Engineer: The site on this DUF2505 domain-containing protein from Rhodococcus mixes greasy side chains with charged ones. How does a minibinder cover the former without stranding the latter away from water?

The target is MQFMPKSFAFTTELDHHVRDVHAVLTDERYWLDRVADRASATAIVEEPHGPGSVRVTVTDRSEPSELPSIVRGMLRGPLIVERTDEWGPLVDDVAEGLLSGGATGLPVALEGRSRLRTSRTGGTYVDVQGQVVVRIPLLGGRIESMVHGMVRQIVEHDRIAIAAWLSR

The starting binder is MKKKESLEDLQRQKMILMFAQIILIYLYQRAEKFVFKNPDDKKEREKLINELEKVFKKLQKKFDELEEEIDEEEDEDKKKKKKK

Predicted structure:
Amino acid sequence: MQFMPKSFAFTTELDHHVRDVHAVLTDERYWLDRVADRASATAIVEEPHGPGSVRVTVTDRSEPSELPSIVRGMLRGPLIVERTDEWGPLVDDVAEGLLSGGATGLPVALEGRSRLRTSRTGGTYVDVQGQVVVRIPLLGGRIESMVHGMVRQIVEHDRIAIAAWLSR
Amino acid sequence: MKKKESLEDLQRQKMILMFAQIILIYLYQRAEKFVFKNPDDKKEREKLINELEKVFKKLQKKFDELEEEIDEEEDEDKKKKKKK
Repeated sequence: MQFMPKSFAFTTELDHHVRDVHAVLTDERYWLDRVADRASATAIVEEPHGPGSVRVTVTDRSEPSELPSIVRGMLRGPLIVERTDEWGPLVDDVAEGLLSGGATGLPVALEGRSRLRTSRTGGTYVDVQGQVVVRIPLLGGRIESMVHGMVRQIVEHDRIAIAAWLSR
Repeated sequence: MKKKESLEDLQRQKMILMFAQIILIYLYQRAEKFVFKNPDDKKEREKLINELEKVFKKLQKKFDELEEEIDEEEDEDKKKKKKK
């Protein structure tokens, strides 16, 4: 049986030049700082394609006591959510990226592409698009709503974090 | 007196509720496959579906409340930055 992916597409804007935004996203210090105050999270930062590129894997661990009581007994251990972001080098004020994610032991995967480009006002547009692949039959549009909410939250949080770093 | 939760804390709570709903969908579908094989179990299947819908509605309500709280927190941060 073929599963139909659920799609998303968002564009956000930062009031900072694309070279500055790209420098934040390829800076290991930014990613480590981003998780520093969260005991639940860790970040692993790599340079898979040499200087000016990055691959970041952020893992967030939620203990069963943090889950709604109705689902606590259904997991045999913590909820582990993982997100991987890749960014390539900045070429002619454009950078391409990949994004993926999922939760351990659940048949849900997120795959997407991202892009940095100059905005109309000289800042940065961040495009994010992709799909959720769910390997279970779905009960209507609930997963689609959760996908859009999850991706919107990720994209907005990323925008806030980048802007805060640049305003230091 | 209740501690003020950060935007990051609220977003994490919302994420947990979202995955909790995904977990419930996953477990329902495994139960459908392995527990309710017999067509004569239709009444029990409908009973389970009704209970799961009650749980989803409750989780959705909490999700919506957190989303509203996140929107309020984001608006406060924007107002503070505009004052600079």

Analyst: Nothing here is measured; all structures and effects on binding are model predictions. Each trial mutates the running best, initially this 84-residue binder, which has no reliable docked position.

Engineer: Tell me what L17F+A20E does to affinity for the target.

Analyst: Lowers it, by prediction. The binder's first helix gains an aromatic ring and an acid, but neither version docks convincingly, so contacts offer no explanation. The start stays.

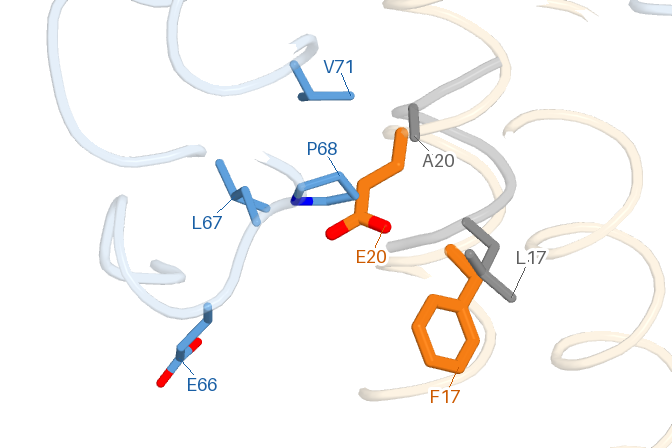
L17F+A20E near target Glu66, Leu67, Pro68 and Val71, with old side chains gray, new ones orange and target residues blue. Here and below, any dashes link polar atoms that lie close in one sampled model; the text follows the consensus of the predictions, so the two can differ.

Engineer: Would you expect R12A+M18K to destabilise the complex?

Analyst: Yes, it is likely destabilised, and the pair is dropped. The first helix loses one positive charge and gains another, with placement still too uncertain to interpret.

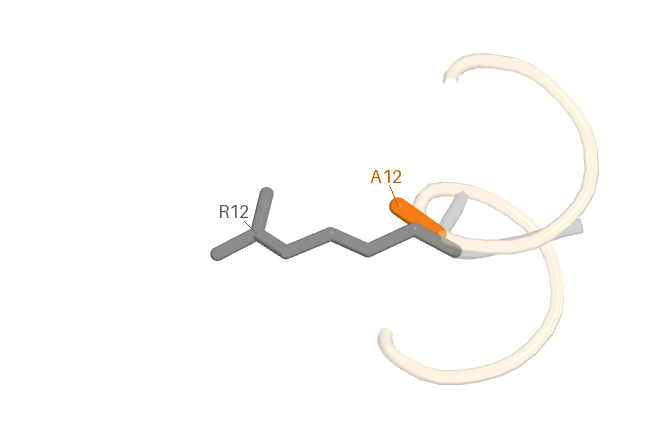
R12A, with the old binder laid onto the new pose and no target residue near enough to draw.

Engineer: What is the expected affinity change for R12V+L17A?

Analyst: A decrease. Both side chains shrink, and again there is no dependable pose to say why that hurts. The start remains the running best.

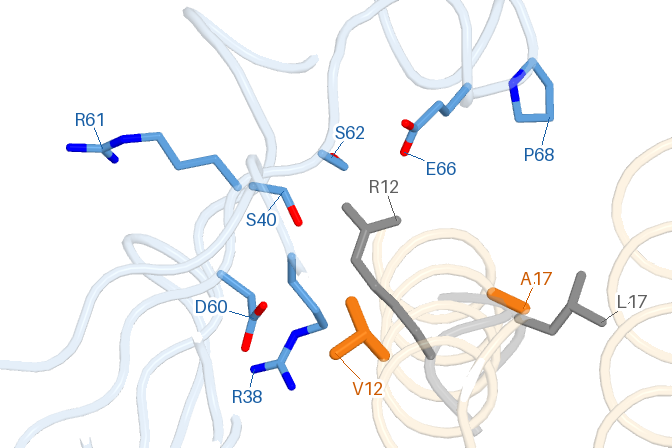
R12V+L17A with target Arg38, Asp60, Ser62, Glu66 and their neighbours.

Engineer: Tell me what Q11F+K81I does to affinity.

Analyst: Raises it greatly in the prediction, giving a new running best with a credible pose. Binder Phe11, on the first helix, lies against target Met150, Gln153, Ile154 and His157. Binder Ile81, on the second, meets target Ile160. Replacing polar side chains with hydrophobic ones plausibly buries this helical face of the target at two points, though neither mutation can be credited alone.

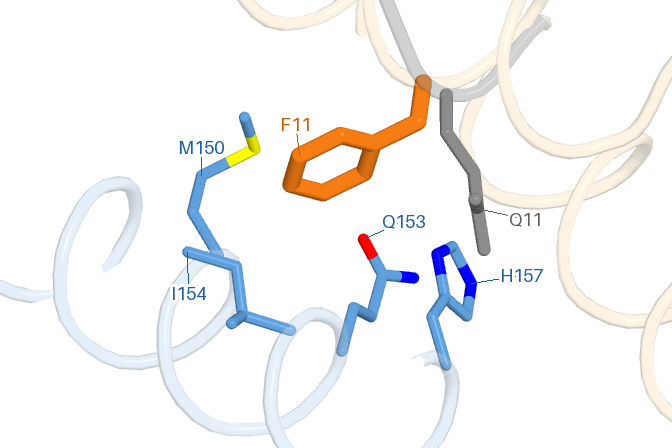
Q11F with target Met150, Gln153, Ile154 and His157.

Engineer: Would L24D+Q29F destabilise the complex?

Analyst: Yes, severely by prediction, and the pair is rejected. Binder Leu24 rests on target Val71, and binder Gln29 grazes the target loop from Ile136 to Leu139; the variant has no trustworthy pose. Aspartate beside valine would be costly to strip of water, but the phenylalanine may also crowd the loop.

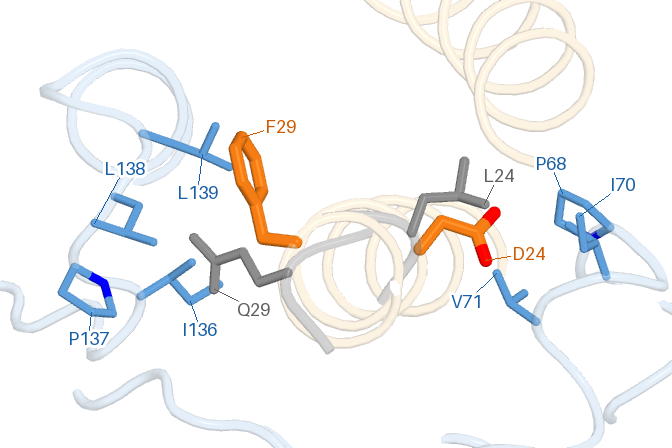
L24D+Q29F laid onto the earlier pose, with target Val71, the Ile136 to Leu139 loop and nearby residues.

Engineer: What affinity change is expected for D9A+R12A?

Analyst: An increase, and both carry forward. Binder Arg12 makes salt bridges to target Asp60 and Glu66, and several hydrogen bonds, but sits close to the like charge of target Arg38, which binder Asp9 only brushes. Both alanines now pack against Arg38, while binder Ser6 gains a hydrogen bond to target Asp37. Less repulsion and a closer fit may outweigh the lost bridges. R12A fared worse earlier, with another partner and no settled pose, so context seems to matter.

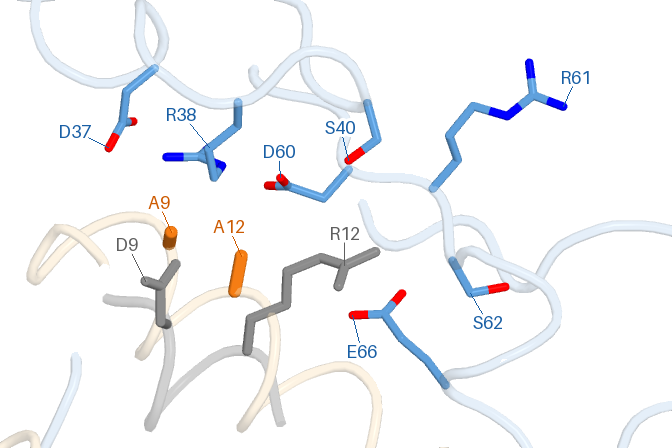
D9A+R12A with target Asp37, Arg38, Asp60, Glu66 and their neighbours.

Engineer: Tell me what E8Q+I81V does to affinity.

Analyst: Lowers it sharply, the model predicts, so neither is kept. Binder Glu8 forms a salt bridge with target Arg34 and a hydrogen bond with His157; neutral glutamine merely rests against Arg34. Binder Ile81, by now on target Ala163 and Ala164, loses steady contact when shortened to valine. Either loss could matter.

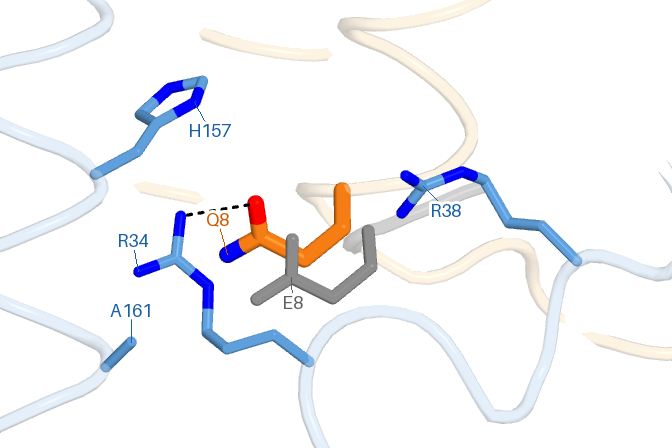
E8Q with target Arg34, Arg38, His157 and Ala161.

Engineer: Would you expect F11L+F63Y to destabilise the complex?

Analyst: No, stability likely stays about the same, and the running best stands. Binder Leu11 keeps target Gln153 and His157 but loses Ile154, while binder Tyr63 only skims the target Met150 that phenylalanine packs against. Small gains elsewhere may compensate. Position 11 apparently needn't be aromatic.

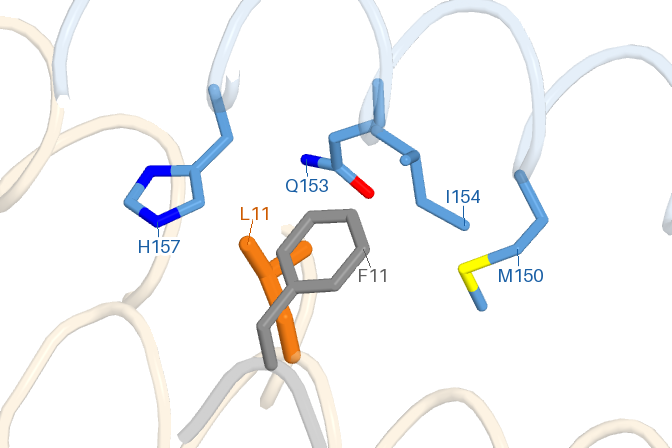
F11L with target Met150, Gln153, Ile154 and His157.

Engineer: What is the expected affinity change for S6Q+F19T?

Analyst: A large decrease, with no reliable pose left, so both are discarded. Binder Phe19 nestles among target Leu79, Val81, Gly102, Ala103, Leu106 and Val108, a hydrophobic patch that small, polar threonine would struggle to cover. That is the likelier cause, though changing binder Ser6, in a loop, also endangers its hydrogen bond to target Asp37.

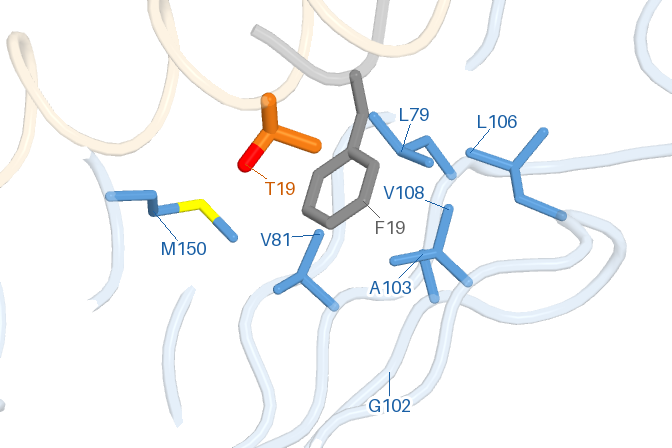
F19T with target Leu79, Val81, Leu106, Val108 and their neighbours.

Engineer: Tell me what I25E+E74F does to affinity.

Analyst: Leaves it essentially unchanged in the model, so neither is adopted. Binder Ile25 touches target Arg142, Ile143 and Met146, whereas glutamate there meets Leu139. On the second helix, binder Phe74 keeps the old glutamate's contact with target Ile160 and adds Gln153, Glu156 and His157. A gain may offset a loss, or both may matter little.

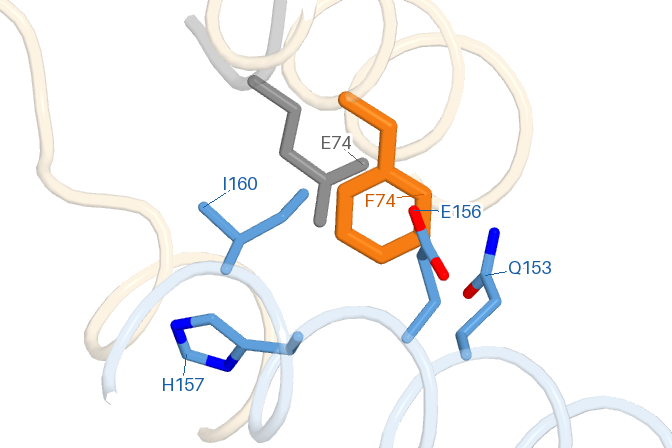
E74F with target Gln153, Glu156, His157 and Ile160.

Engineer: Would Q21G+Y26I destabilise the complex?

Analyst: No, predicted stability hardly moves, and we keep the running best. Binder Gln21 has only a glancing contact with target Met146 to lose. Binder Ile26 retains the tyrosine's contact with target Ile136 and exchanges Met74 for Pro107, plausibly an even trade of hydrophobic surface.

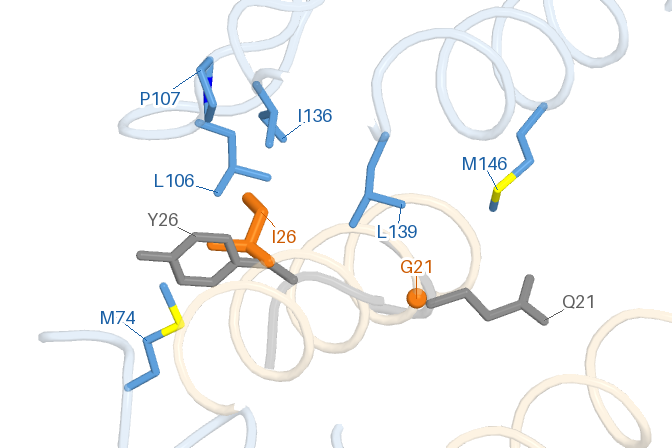
Q21G+Y26I with target Met74, Pro107, Ile136, Met146 and their neighbours.

Engineer: What affinity change do you expect for L17E+Q21E?

Analyst: A steep decrease; the docking becomes unreliable and the pair is dropped. Binder Leu17 and Gln21 only graze target Glu66 and Met146 respectively, so lost packing explains little. Since glycine is tolerated at 21, added charge is the suspect: one acid could repel Glu66, and the other could be partly buried beside Met146.

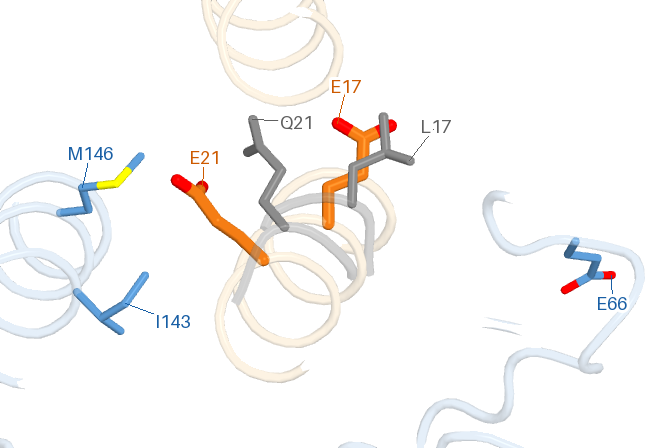
L17E+Q21E with target Glu66, Ile143 and Met146.

Engineer: Tell me what E8A+I81V does to affinity.

Analyst: Lowers it greatly by prediction, leaving no dependable pose, so it is rejected. Alanine cannot replace binder Glu8's bonds to target Arg34 and His157, and valine has less reach toward target Ala163 and Ala164. Both trials that remove this acid also contain I81V, so the two effects remain entangled.

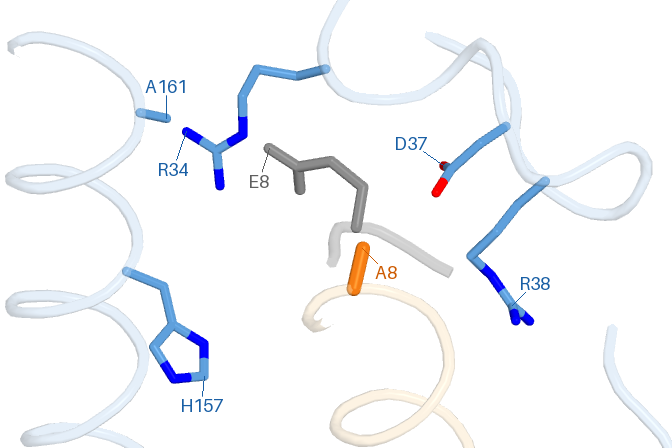
E8A with target Arg34, Asp37, Arg38, His157 and Ala161.

Engineer: Would you expect E8D+A20Q to destabilise the complex?

Analyst: No, it is likely stabilised, and this becomes the running best. Binder Asp8 keeps the salt bridge to target Arg34 but releases His157, which now hydrogen-bonds to binder Glu74. Binder Gln20 packs against target Leu67 and Val71, which alanine scarcely reaches. Charge may matter more than length at 8, and extra reach may help at 20, though neither change is isolated.

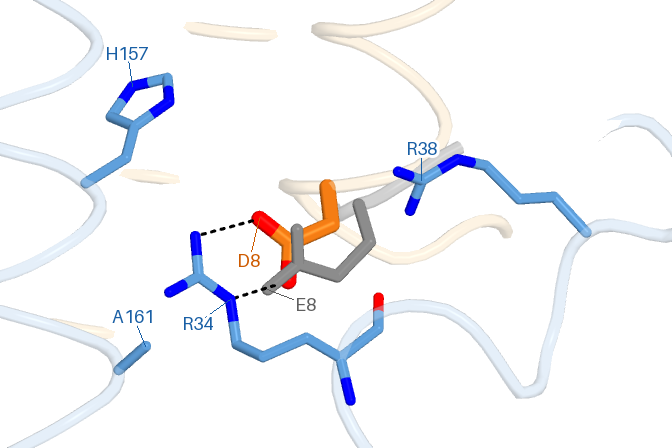
E8D with target Arg34, Arg38, His157 and Ala161.

Engineer: What is the expected affinity change for E5Q+E51D?

Analyst: None to speak of, so neither is retained. Binder residue 5 just brushes target Asp37 either way. Shortening binder Glu51, on the second helix, gives up its contact with target Ile70, which appears dispensable.

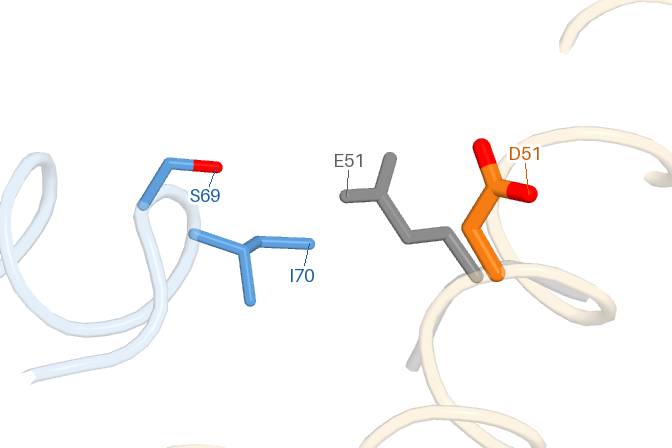
E51D with target Ser69 and Ile70.

Engineer: Tell me what M18K+E67Y does to affinity.

Analyst: Lowers it in the prediction, and the running best stands. Binder Met18 sits among target Met146, Val147 and Met150; lysine keeps only Met150, and binder Phe11 and Lys14 lose their hold on that residue. Binder Tyr67 gives up just a marginal contact with target Gln153, so a charge in the hydrophobic cluster is the more plausible cause.

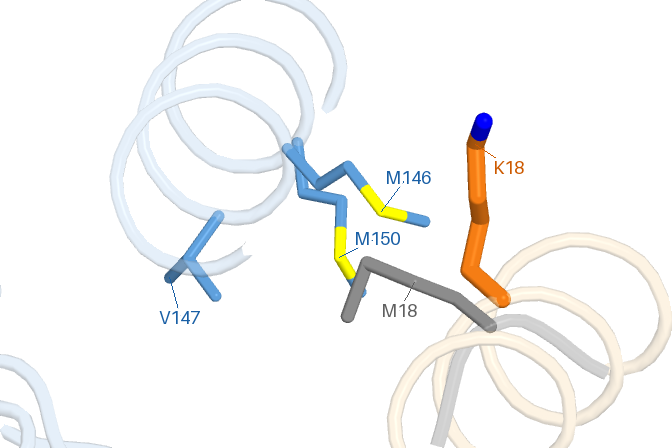
M18K with target Met146, Val147 and Met150.

Engineer: Would D8Y+I22Q destabilise the complex?

Analyst: Yes, it is likely to be heavily destabilised, with no credible pose, so neither stays. Tyrosine cannot make binder Asp8's salt bridge to target Arg34, and glutamine puts a polar group where binder Ile22 meets target Ile143. Either mismatch could be responsible.

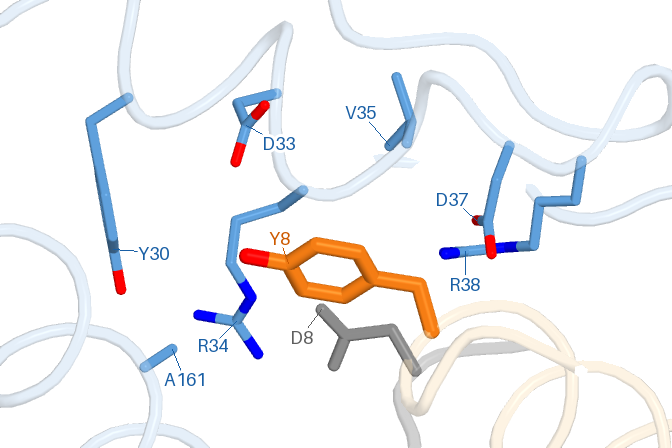
D8Y laid onto the earlier pose, with target Arg34, Asp37, Arg38 and their neighbours.

Engineer: What affinity change is expected for D71Q+D77V?

Analyst: Essentially none, so the running best is unchanged. Binder residue 71 has no steady target contact in either form. Binder residue 77 touches target Ile160 as aspartate or valine, suggesting that this spot tolerates both.

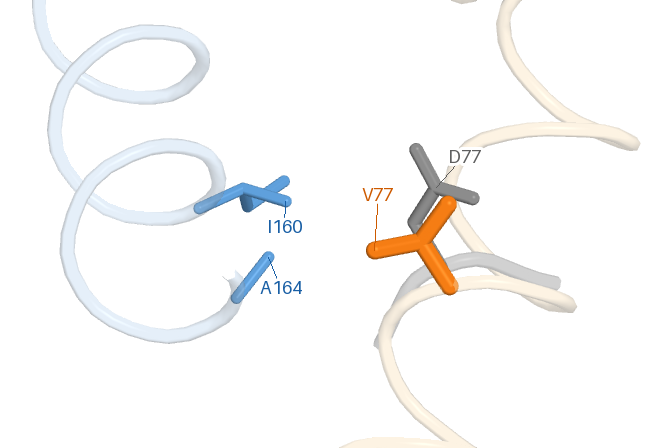
D77V with target Ile160 and Ala164.

Engineer: Which design is best overall?

Analyst: The one carrying E8D+D9A+Q11F+R12A+A20Q+K81I. It has a confidently modelled interface and is predicted to bind far better than the start.

Its sequence is MKKKESLDALFAQKMILMFQQIILIYLYQRAEKFVFKNPDDKKEREKLINELEKVFKKLQKKFDELEEEIDEEEDEDKKKIKKK

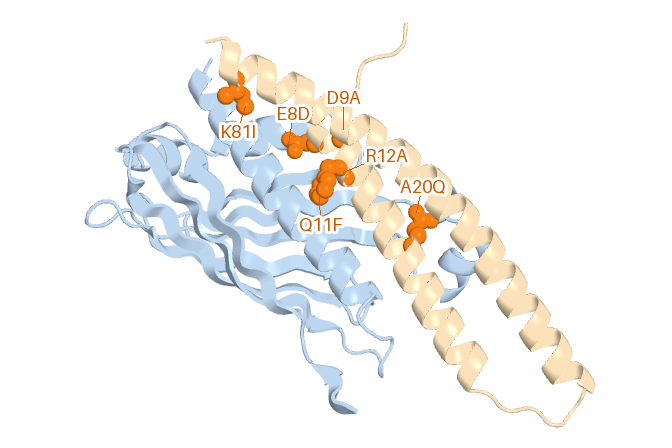
The final complex, with the target pale blue, the binder pale orange and side chains that differ from the start as orange spheres.

Engineer: So what does this target want from a binder?

Analyst: The predictions favor a hydrophobic face along the binder's first helix: phenylalanine or leucine at 11 against target Gln153 and His157, Met18 against target Met146, Val147 and Met150, and bulky Phe19 on the patch around target Leu79 and Val108. Binder Ile22 continues that face onto target Ile143, and binder Ile23 and Leu24 onto target Val71. On the second helix, they favor isoleucine at 81, reaching target Ala163 and Ala164.

Around that core, they favor an acid at binder position 8 for target Arg34, alanines at 9 and 12 near target Arg38, and neutral glutamine at 20 against target Leu67 and Val71. They disfavor variants with charged or polar replacements at 18, 19, 22 or 24, acids at 17 and 21 together, or loss of the acid at 8 alongside a shortened 81. Because the mutations come in pairs, each single-position preference is an inference.